# Reshaping a nanobody against a bacterial TOBE domain

The surface this nanobody covers on its target, a bacterial TOBE domain protein, takes in a short helical segment, the loop after it, and neighboring strands and loops. It offers a mix of hydrophobic side chains, charges and exposed backbone. All structures and outcomes here are computational predictions, not assay results.

Target sequence: MISGSVTRQGIYADKKDICELYIDKDCSHYLPHEHGKKKIININIGTKTYEAGVHETKEGVVWISSVLYERNQKKVKARLVDALAAIGLRKGDPVKIKLNNDGIFSVVR

Starting nanobody: DVQLVESGGGLVQPGGSLRLSCAASESLSSTDILAWYRQGPGEQRELVAVIFSGNVTLYADSVKGRFTISRDNAKNMVYLLMSNLRPEDTAVYYCNRLNQRPWGQGTQVTVSS

A model of the two together, with the target as the first chain:
């Protein structure tokens, strides 16, 4: 079980928050991470599966990007804030992430 | 895309051991997450073992204590050492970066008398 939080980094033009998922330091090894290089995971949020970018600072802080791509034929671009809102999560909320038996992560409320 | 090629499968008797190998076409980062999956006849592909950053490992309950995942980053290899094999371990085994396409051909493991 991976712990983290929804962290606001700014505001979109439609007044929605630009949110990222910051990963607790003691959980960062459960995600692929490399400073200066985006790594990709597959993650379920609500009813959809996304490709998500995972990033790392030089200080070892790991976070999931505000931009997602639906894992489908069209690879539809999506905003993390919208995906999280669909399951009732918003800035400042704690988040839990699990690894499923198919190797896809899931956000759990 | 990194290609991952599985090998080392074969026919083995119950109670036997086998080591599977997974060769990467490009250098793997020490922080990449690698996994072994298996798929039995008529079943969905299931996660068997995962090796995380820092060599932290996770195993399916059905293989705990019998299987060991390891990696040799200098050789771009991931291994699965299987011990005390049972007929229910019969499957095609795949190496992958957590359900990312493309999948390899896999390597068949058959446990039978």
């Amino acid at each position: 079980m991976i712990s983290g939080s929804v962290t606001r980094q700014g505001i979109y033009a439609d007044k929605k928050d630009i949110c990222e998922l910051y990963i607790d330091k003691d959980c960062s090894h459960y995600l692929p991470h490399e400073h200066g290089k985006k790594k990709i995971i597959n993650i379920n949020i609500g009813t959809k599966t996304y490709e998500a970018g995972v990033h790392e600072t030089k200080e070892g802080v790991v976070w999931i990007s505000s931009v997602l791509y639906e894992r489908n034929q069209k690879k539809v671009k999506a905003r993390l804030v919208d995906a999280l809102a669909a399951i009732g999560l918003r800035k400042g909320d704690p988040v839990k992430i699990k690894l499923n038996n198919d190797g896809i992560f899931s956000v759990v409320r | 895309d990194v290609q991952l090629v599985e090998s080392g499968g074969g026919l083995v008797q119950p109670g036997g051991s086998l080591r599977l190998s997974c060769a990467a076409s490009e250098s793997l980062s020490s922080t990449d997450i690698l996994a072994w999956y298996r798929q039995g006849p008529g079943e969905q592909r299931e996660l068997v073992a995962v090796i995380f950053s820092g060599n932290v490992t996770l195993y399916a309950d059905s293989v705990k204590g019998r299987f060991t995942i390891s990696r040799d980053n200098a050789k771009n290899m991931v291994y699965l050492l299987m011990s005390n094999l049972r007929p229910e371990d019969t499957a095609v085994y795949y190496c992958n970066r957590l359900n990312q396409r493309p999948w390899g051909q896999g390597t068949q493991v058959t446990v039978s008398s």

Numbering is sequential along each chain, not by an antibody scheme. Every substitution is made in the binder and compared with the reference, the best design so far.

## Trial 1: N99Q

How does N99Q alter the interaction between binder and target?

Prediction: The interaction is diminished. Asn99, in the binder's CDR3, hydrogen-bonds to the target's Asn42, Arg71 and Asp102 backbone. Glutamine keeps the Asp102 bond and the packing against target Gly103 and Ile104, but loses the other bonds. Its extra methylene probably spoils a close polar fit.

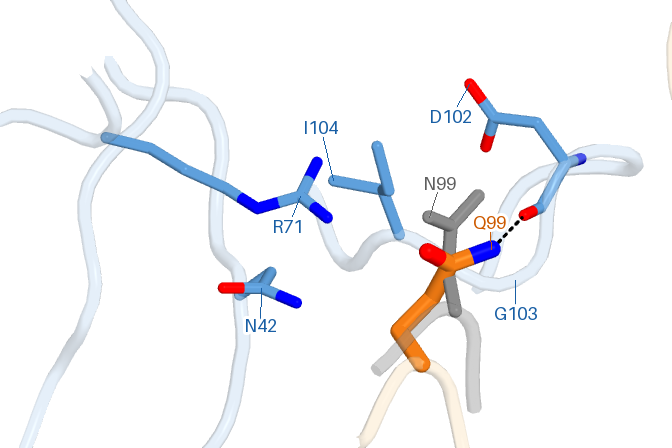
N99Q near target Asn42, Arg71 and Asp102, with the old side chain gray, the new one orange and target residues blue. Dashes in these pictures mark polar contacts in a single prediction; the discussion ignores those that don't recur across predictions.

## Trial 2: S29A + F52T

Would S29A + F52T help or hurt the interaction?

Prediction: Hurt, badly. In CDR2, binder Phe52 rests against target Tyr30 and Leu99, whereas threonine only grazes target His29. CDR1 position 29 makes little contact either way. Losing the aromatic ring is the likelier cause, though neither substitution is tested alone.

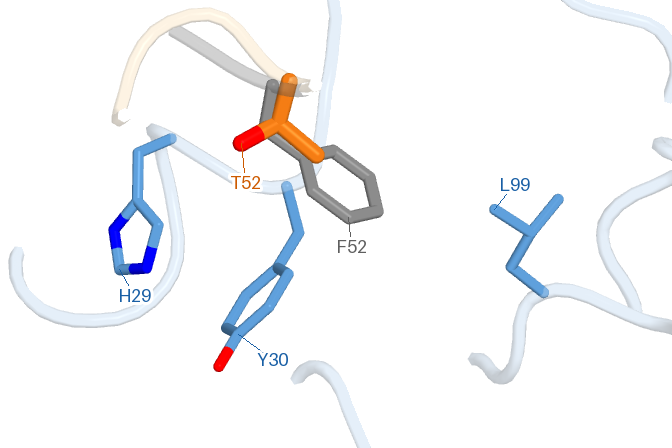
F52T near target His29, Tyr30 and Leu99.

## Trial 3: F52N + L98F + N99Y

Does F52N + L98F + N99Y make the complex less stable?

Prediction: Yes, much less stable. No reliable pose emerges, so the new contacts are unknown. The binder gives up Phe52's ring and Asn99's compact amide, while CDR3 Leu98, which lay against target Leu99, Gly103 and Phe105, grows bulkier. Any of these could contribute.

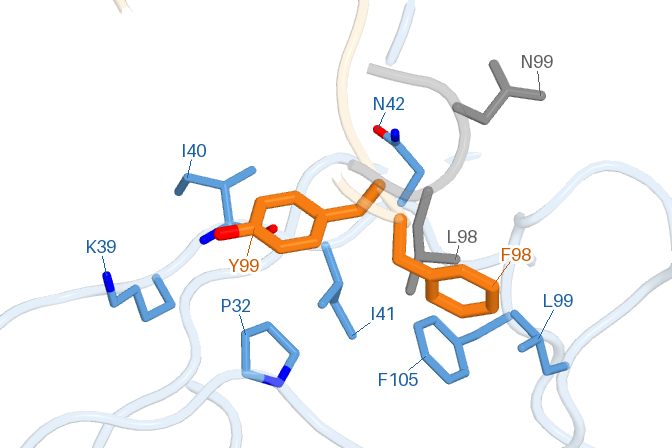
N99Y and L98F laid onto the reference pose, near target Ile40, Asn42 and Phe105.

## Trial 4: F52K + V56I + L98H

True or false: F52K + V56I + L98H binds less tightly than the reference?

Prediction: True, far less tightly. This variant cannot be placed confidently either. Binder Val56, in CDR2 against target His29, changes conservatively. The more plausible trouble is putting charged lysine and polar histidine where Phe52 and Leu98 covered hydrophobic target surface.

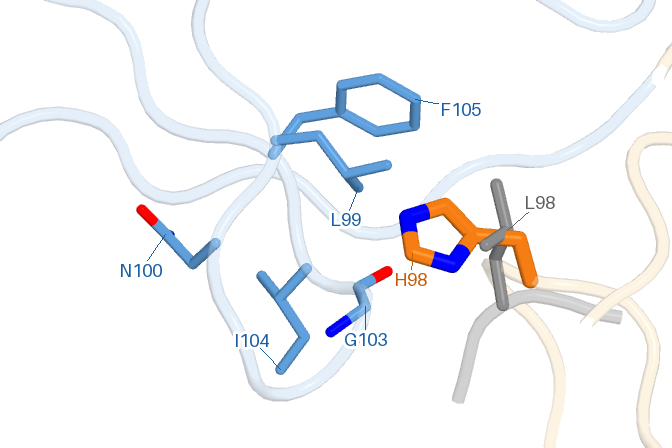
L98H laid onto the reference pose, near target Leu99, Gly103 and Phe105.

## Trial 5: S53I

Does S53I impair binding?

Prediction: No, it improves binding. In CDR2, binder Ser53 touches only target His29. Isoleucine also reaches His33, and its backbone hydrogen-bonds to that of His29. Binder Thr31 trades its bond to the His33 backbone for bonds to target Glu34 and Lys39. The larger nonpolar side chain seems to fit the histidines better, and S53I joins the reference.

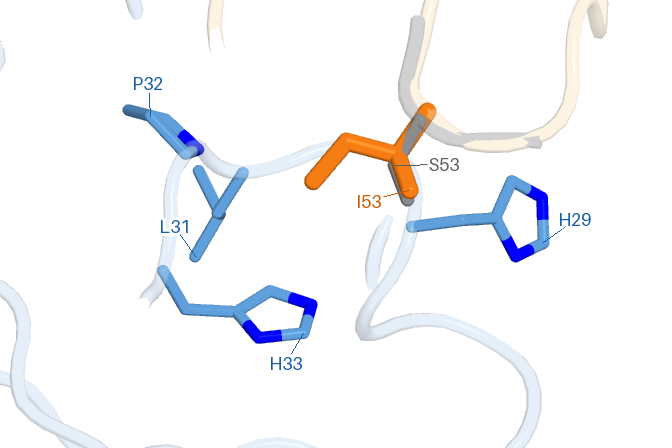
S53I near target His29, Pro32 and His33.

## Trial 6: L58T + L98T + N99R

What does L58T + L98T + N99R do to the interaction?

Prediction: It is greatly diminished. There is no trustworthy pose to inspect. Binder Leu58, in CDR2, only brushed target Leu99, but Leu98 covered target Phe105 and Asn99 held hydrogen bonds. Threonine offers less hydrophobic surface, and arginine may be too long for the asparagine's site.

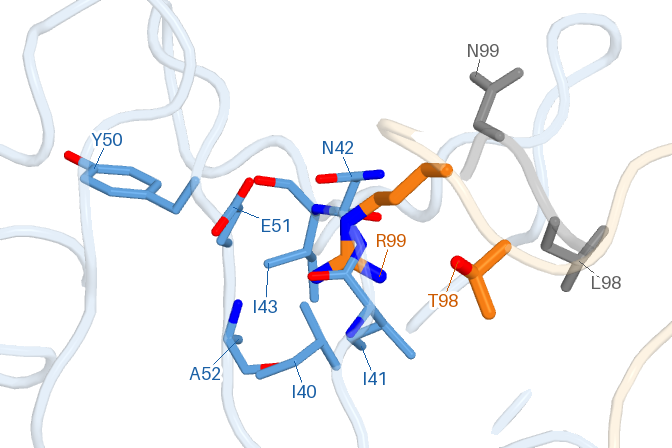
N99R and L98T laid onto the reference pose, near target Ile40, Asn42 and Tyr50.

## Trial 7: L58F + N99V

Would L58F + N99V help or hurt?

Prediction: Hurt. Binder Phe58 finds no lasting contact. Val99 merely skims target Asn42, losing the hydrogen bonds to Asn42 and Asp102 and the packing on Gly103 and Ile104. Valine's side chain cannot hydrogen-bond, which may explain much of the pair's loss.

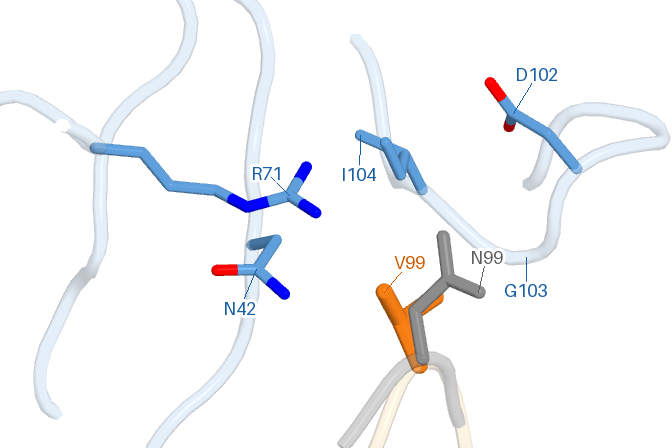
N99V near target Asn42, Asp102, Gly103 and Ile104.

## Trial 8: I53T

Does I53T destabilize the association?

Prediction: Yes, it becomes less stable. Binder Thr53 adds a hydrogen bond to the target's His29 backbone but no longer reaches His33, and binder Thr31 loses its bonds to target Glu34 and Lys39. Nonpolar reach appears to be worth more here than another hydrogen bond.

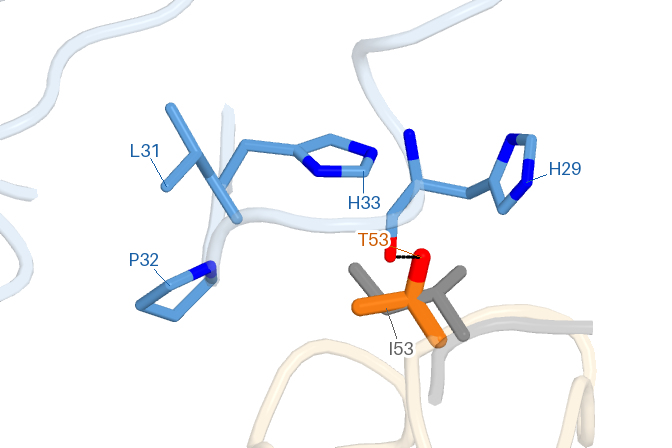
I53T near target His29 and His33.

## Trial 9: I53N

True or false: I53N binds less tightly than the reference?

Prediction: True, by a wide margin. Binder Asn53 makes only glancing contact with target His29 and His33, and the backbone bond to His29 disappears. Although close to isoleucine in size, the polar amide seems a poor partner for these rings.

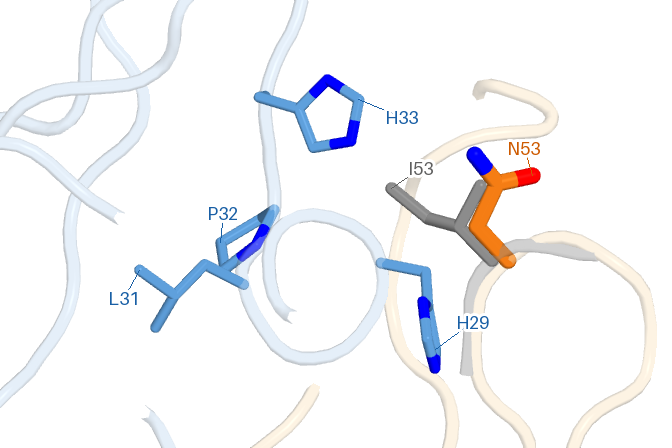
I53N near target His29 and His33.

## Trial 10: V50L

Does V50L impair binding?

Prediction: Yes, severely. In CDR2, binder Val50 hardly reaches target Leu99, and leucine packs against it. However, binder Leu47 loses its own contact with Leu99, and Ile53 loses its backbone bond to target His29. The extra bulk may push neighboring contacts apart.

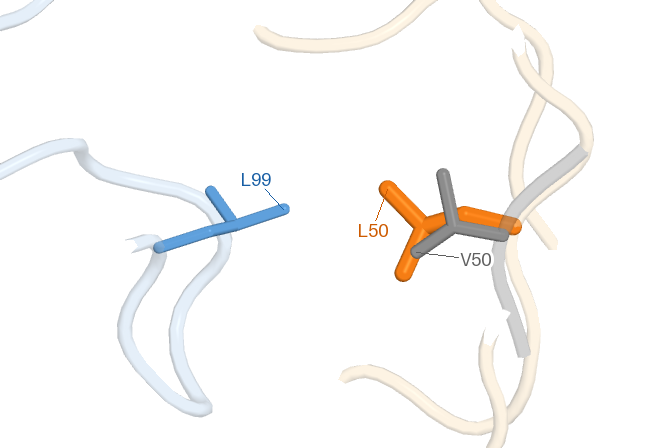
V50L beside target Leu99.

## Trial 11: T31R + L58R + Q100L

How does T31R + L58R + Q100L alter the interaction?

Prediction: The interaction is enhanced. In CDR1, binder Arg31 gives up threonine's bonds to target Glu34 and Lys39, but packs along His33 and Glu34, bonds to the His33 backbone and forms a salt bridge with Glu56. Binder Arg58 turns a faint contact with target Leu99 into packing and a backbone hydrogen bond. CDR3 Leu100 replaces glutamine's hydrogen bond to target Ile40 with hydrophobic contact. Their separate contributions are unknown, and all three carry forward.

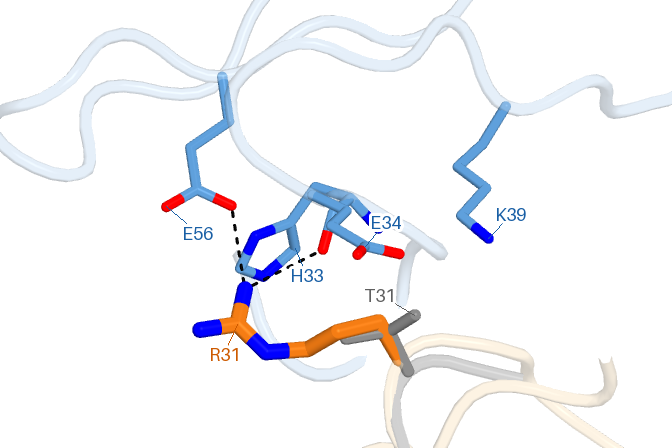
T31R near target His33, Glu34, Lys39 and Glu56.

## Trial 12: L28I

Would L28I help or hurt?

Prediction: Neither, really. Neither leucine nor isoleucine at this CDR1 position keeps in contact with the target. The reference retains Leu28.

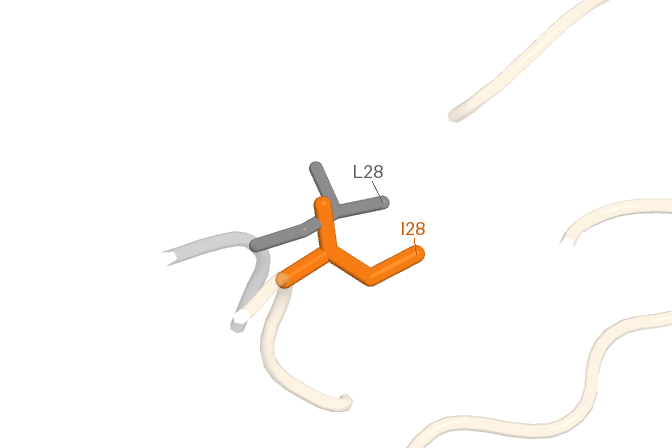
L28I, with no target residue close enough to draw.

## Trial 13: R31L + I33L + R58N

Does R31L + I33L + R58N make the complex less stable?

Prediction: Yes, far less stable. Binder Leu31 and Asn58 both lose touch with the target, removing the Glu56 salt bridge and the bonds to the His33 and Leu99 backbones. In CDR1, Leu33 keeps isoleucine's contacts with target Leu31 and Pro32, but not Tyr30. The arginines' reach is probably missed.

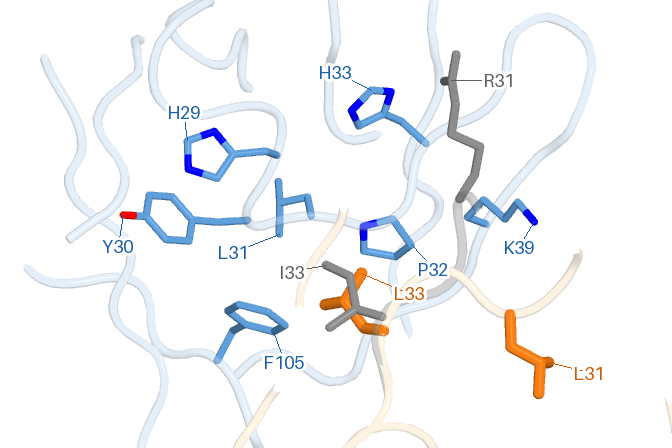
I33L and R31L near target Tyr30, Pro32 and His33.

## Trial 14: I33V + L98G

True or false: I33V + L98G binds less tightly than the reference?

Prediction: True. Binder Val33 still meets target Leu31 and Pro32 but misses Tyr30. Gly98 has no side chain to cover target Leu99 and Phe105, and it may also loosen CDR3, where Asn99 slips off target Gly103.

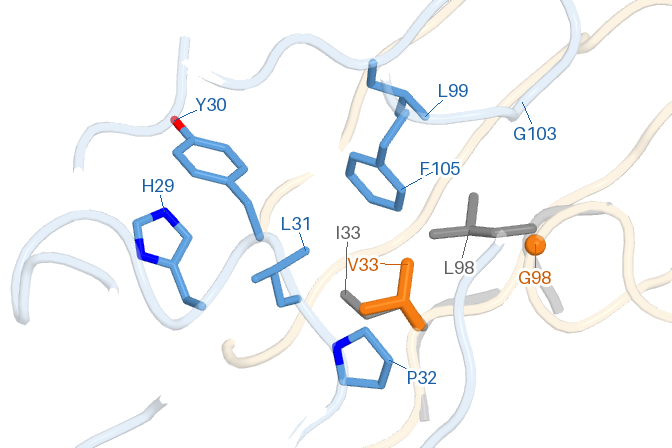
I33V and L98G near target Tyr30, Pro32, Leu99 and Phe105.

## Trial 15: L28I + I33V

Does L28I + I33V impair binding?

Prediction: No, it improves binding. Binder Ile28 stays clear of the target, and Val33 again keeps target Leu31 and Pro32 while losing Tyr30. Binder Arg31 gains a backbone-to-backbone bond with target His33, but binder Ser29 and Arg58 lose contacts, so the interface only partly explains the gain. Since L28I alone is neutral, valine probably helps, at least alongside Ile28. Both enter the reference.

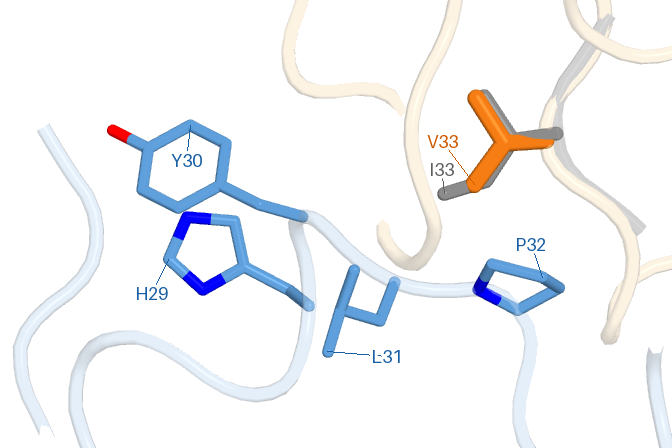
I33V near target Tyr30, Leu31 and Pro32.

## Trial 16: S29T + I53D

What does S29T + I53D do to the interaction?

Prediction: It is sharply diminished. Binder Thr29 loses serine's faint contacts with target Glu34 and Lys39. Asp53 hydrogen-bonds to target His33, but sacrifices packing on Pro32 and His33 and the backbone bond to His29. This echoes the other polar replacements for Ile53, though S29T may contribute.

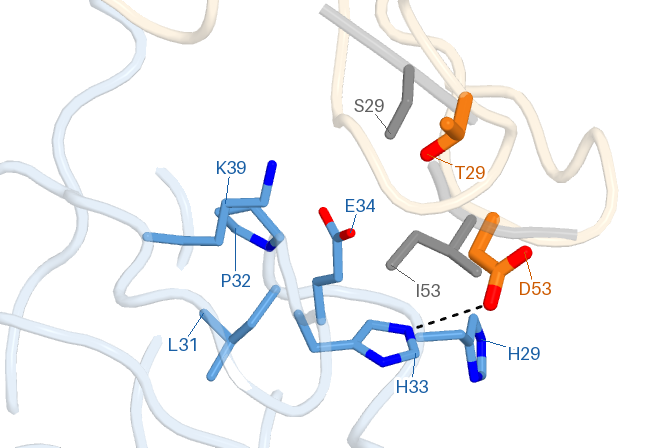
I53D and S29T near target His29, Pro32, His33 and Glu34.

## What this target wants from a binder

The best design comes from trial 15 and carries L28I + T31R + I33V + S53I + L58R + Q100L. It is predicted to bind far better than the starting nanobody, with a confidently modelled interface.

Final nanobody: DVQLVESGGGLVQPGGSLRLSCAASESISSRDVLAWYRQGPGEQRELVAVIFIGNVTRYADSVKGRFTISRDNAKNMVYLLMSNLRPEDTAVYYCNRLNLRPWGQGTQVTVSS

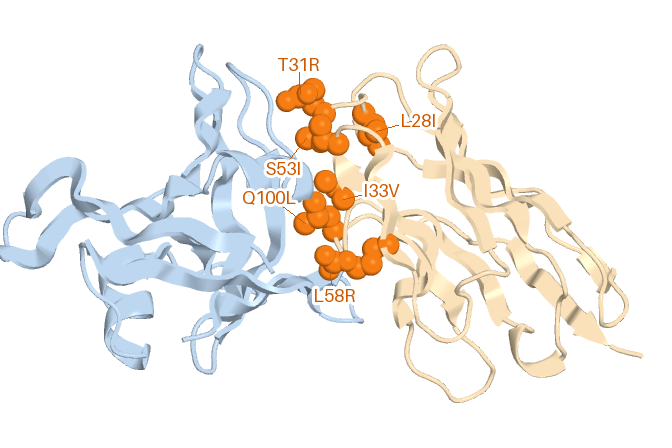
The final complex, with the target pale blue, the binder pale orange and side chains that differ from the start as orange spheres.

The predictions favor hydrophobic cover from His29 to His33 on the target: binder Ile53 against both histidines, Phe52 on Tyr30, Val56 on His29, and a compact Val33 on Leu31 and Pro32. Beside this, binder Arg31 reaches target Glu56, and Asp32 pairs with target Lys39.

In CDR3, they favor the short amide of Asn99 among target Asn42, Arg71 and Asp102, flanked by binder Leu98 on target Phe105 and Leu100 on target Ile40. Framework Leu47 adds a backbone bond to target Asn101. Support for Arg31, Arg58 and the CDR3 leucines comes only from combined substitutions.

The predictions argue against polar replacements for Ile53, extra bulk at position 50 and swapping out Asn99. Variants that lose Phe52 or Leu98 also fare worse, though always with other substitutions present. A new contact seems to pay only when the surrounding fit survives.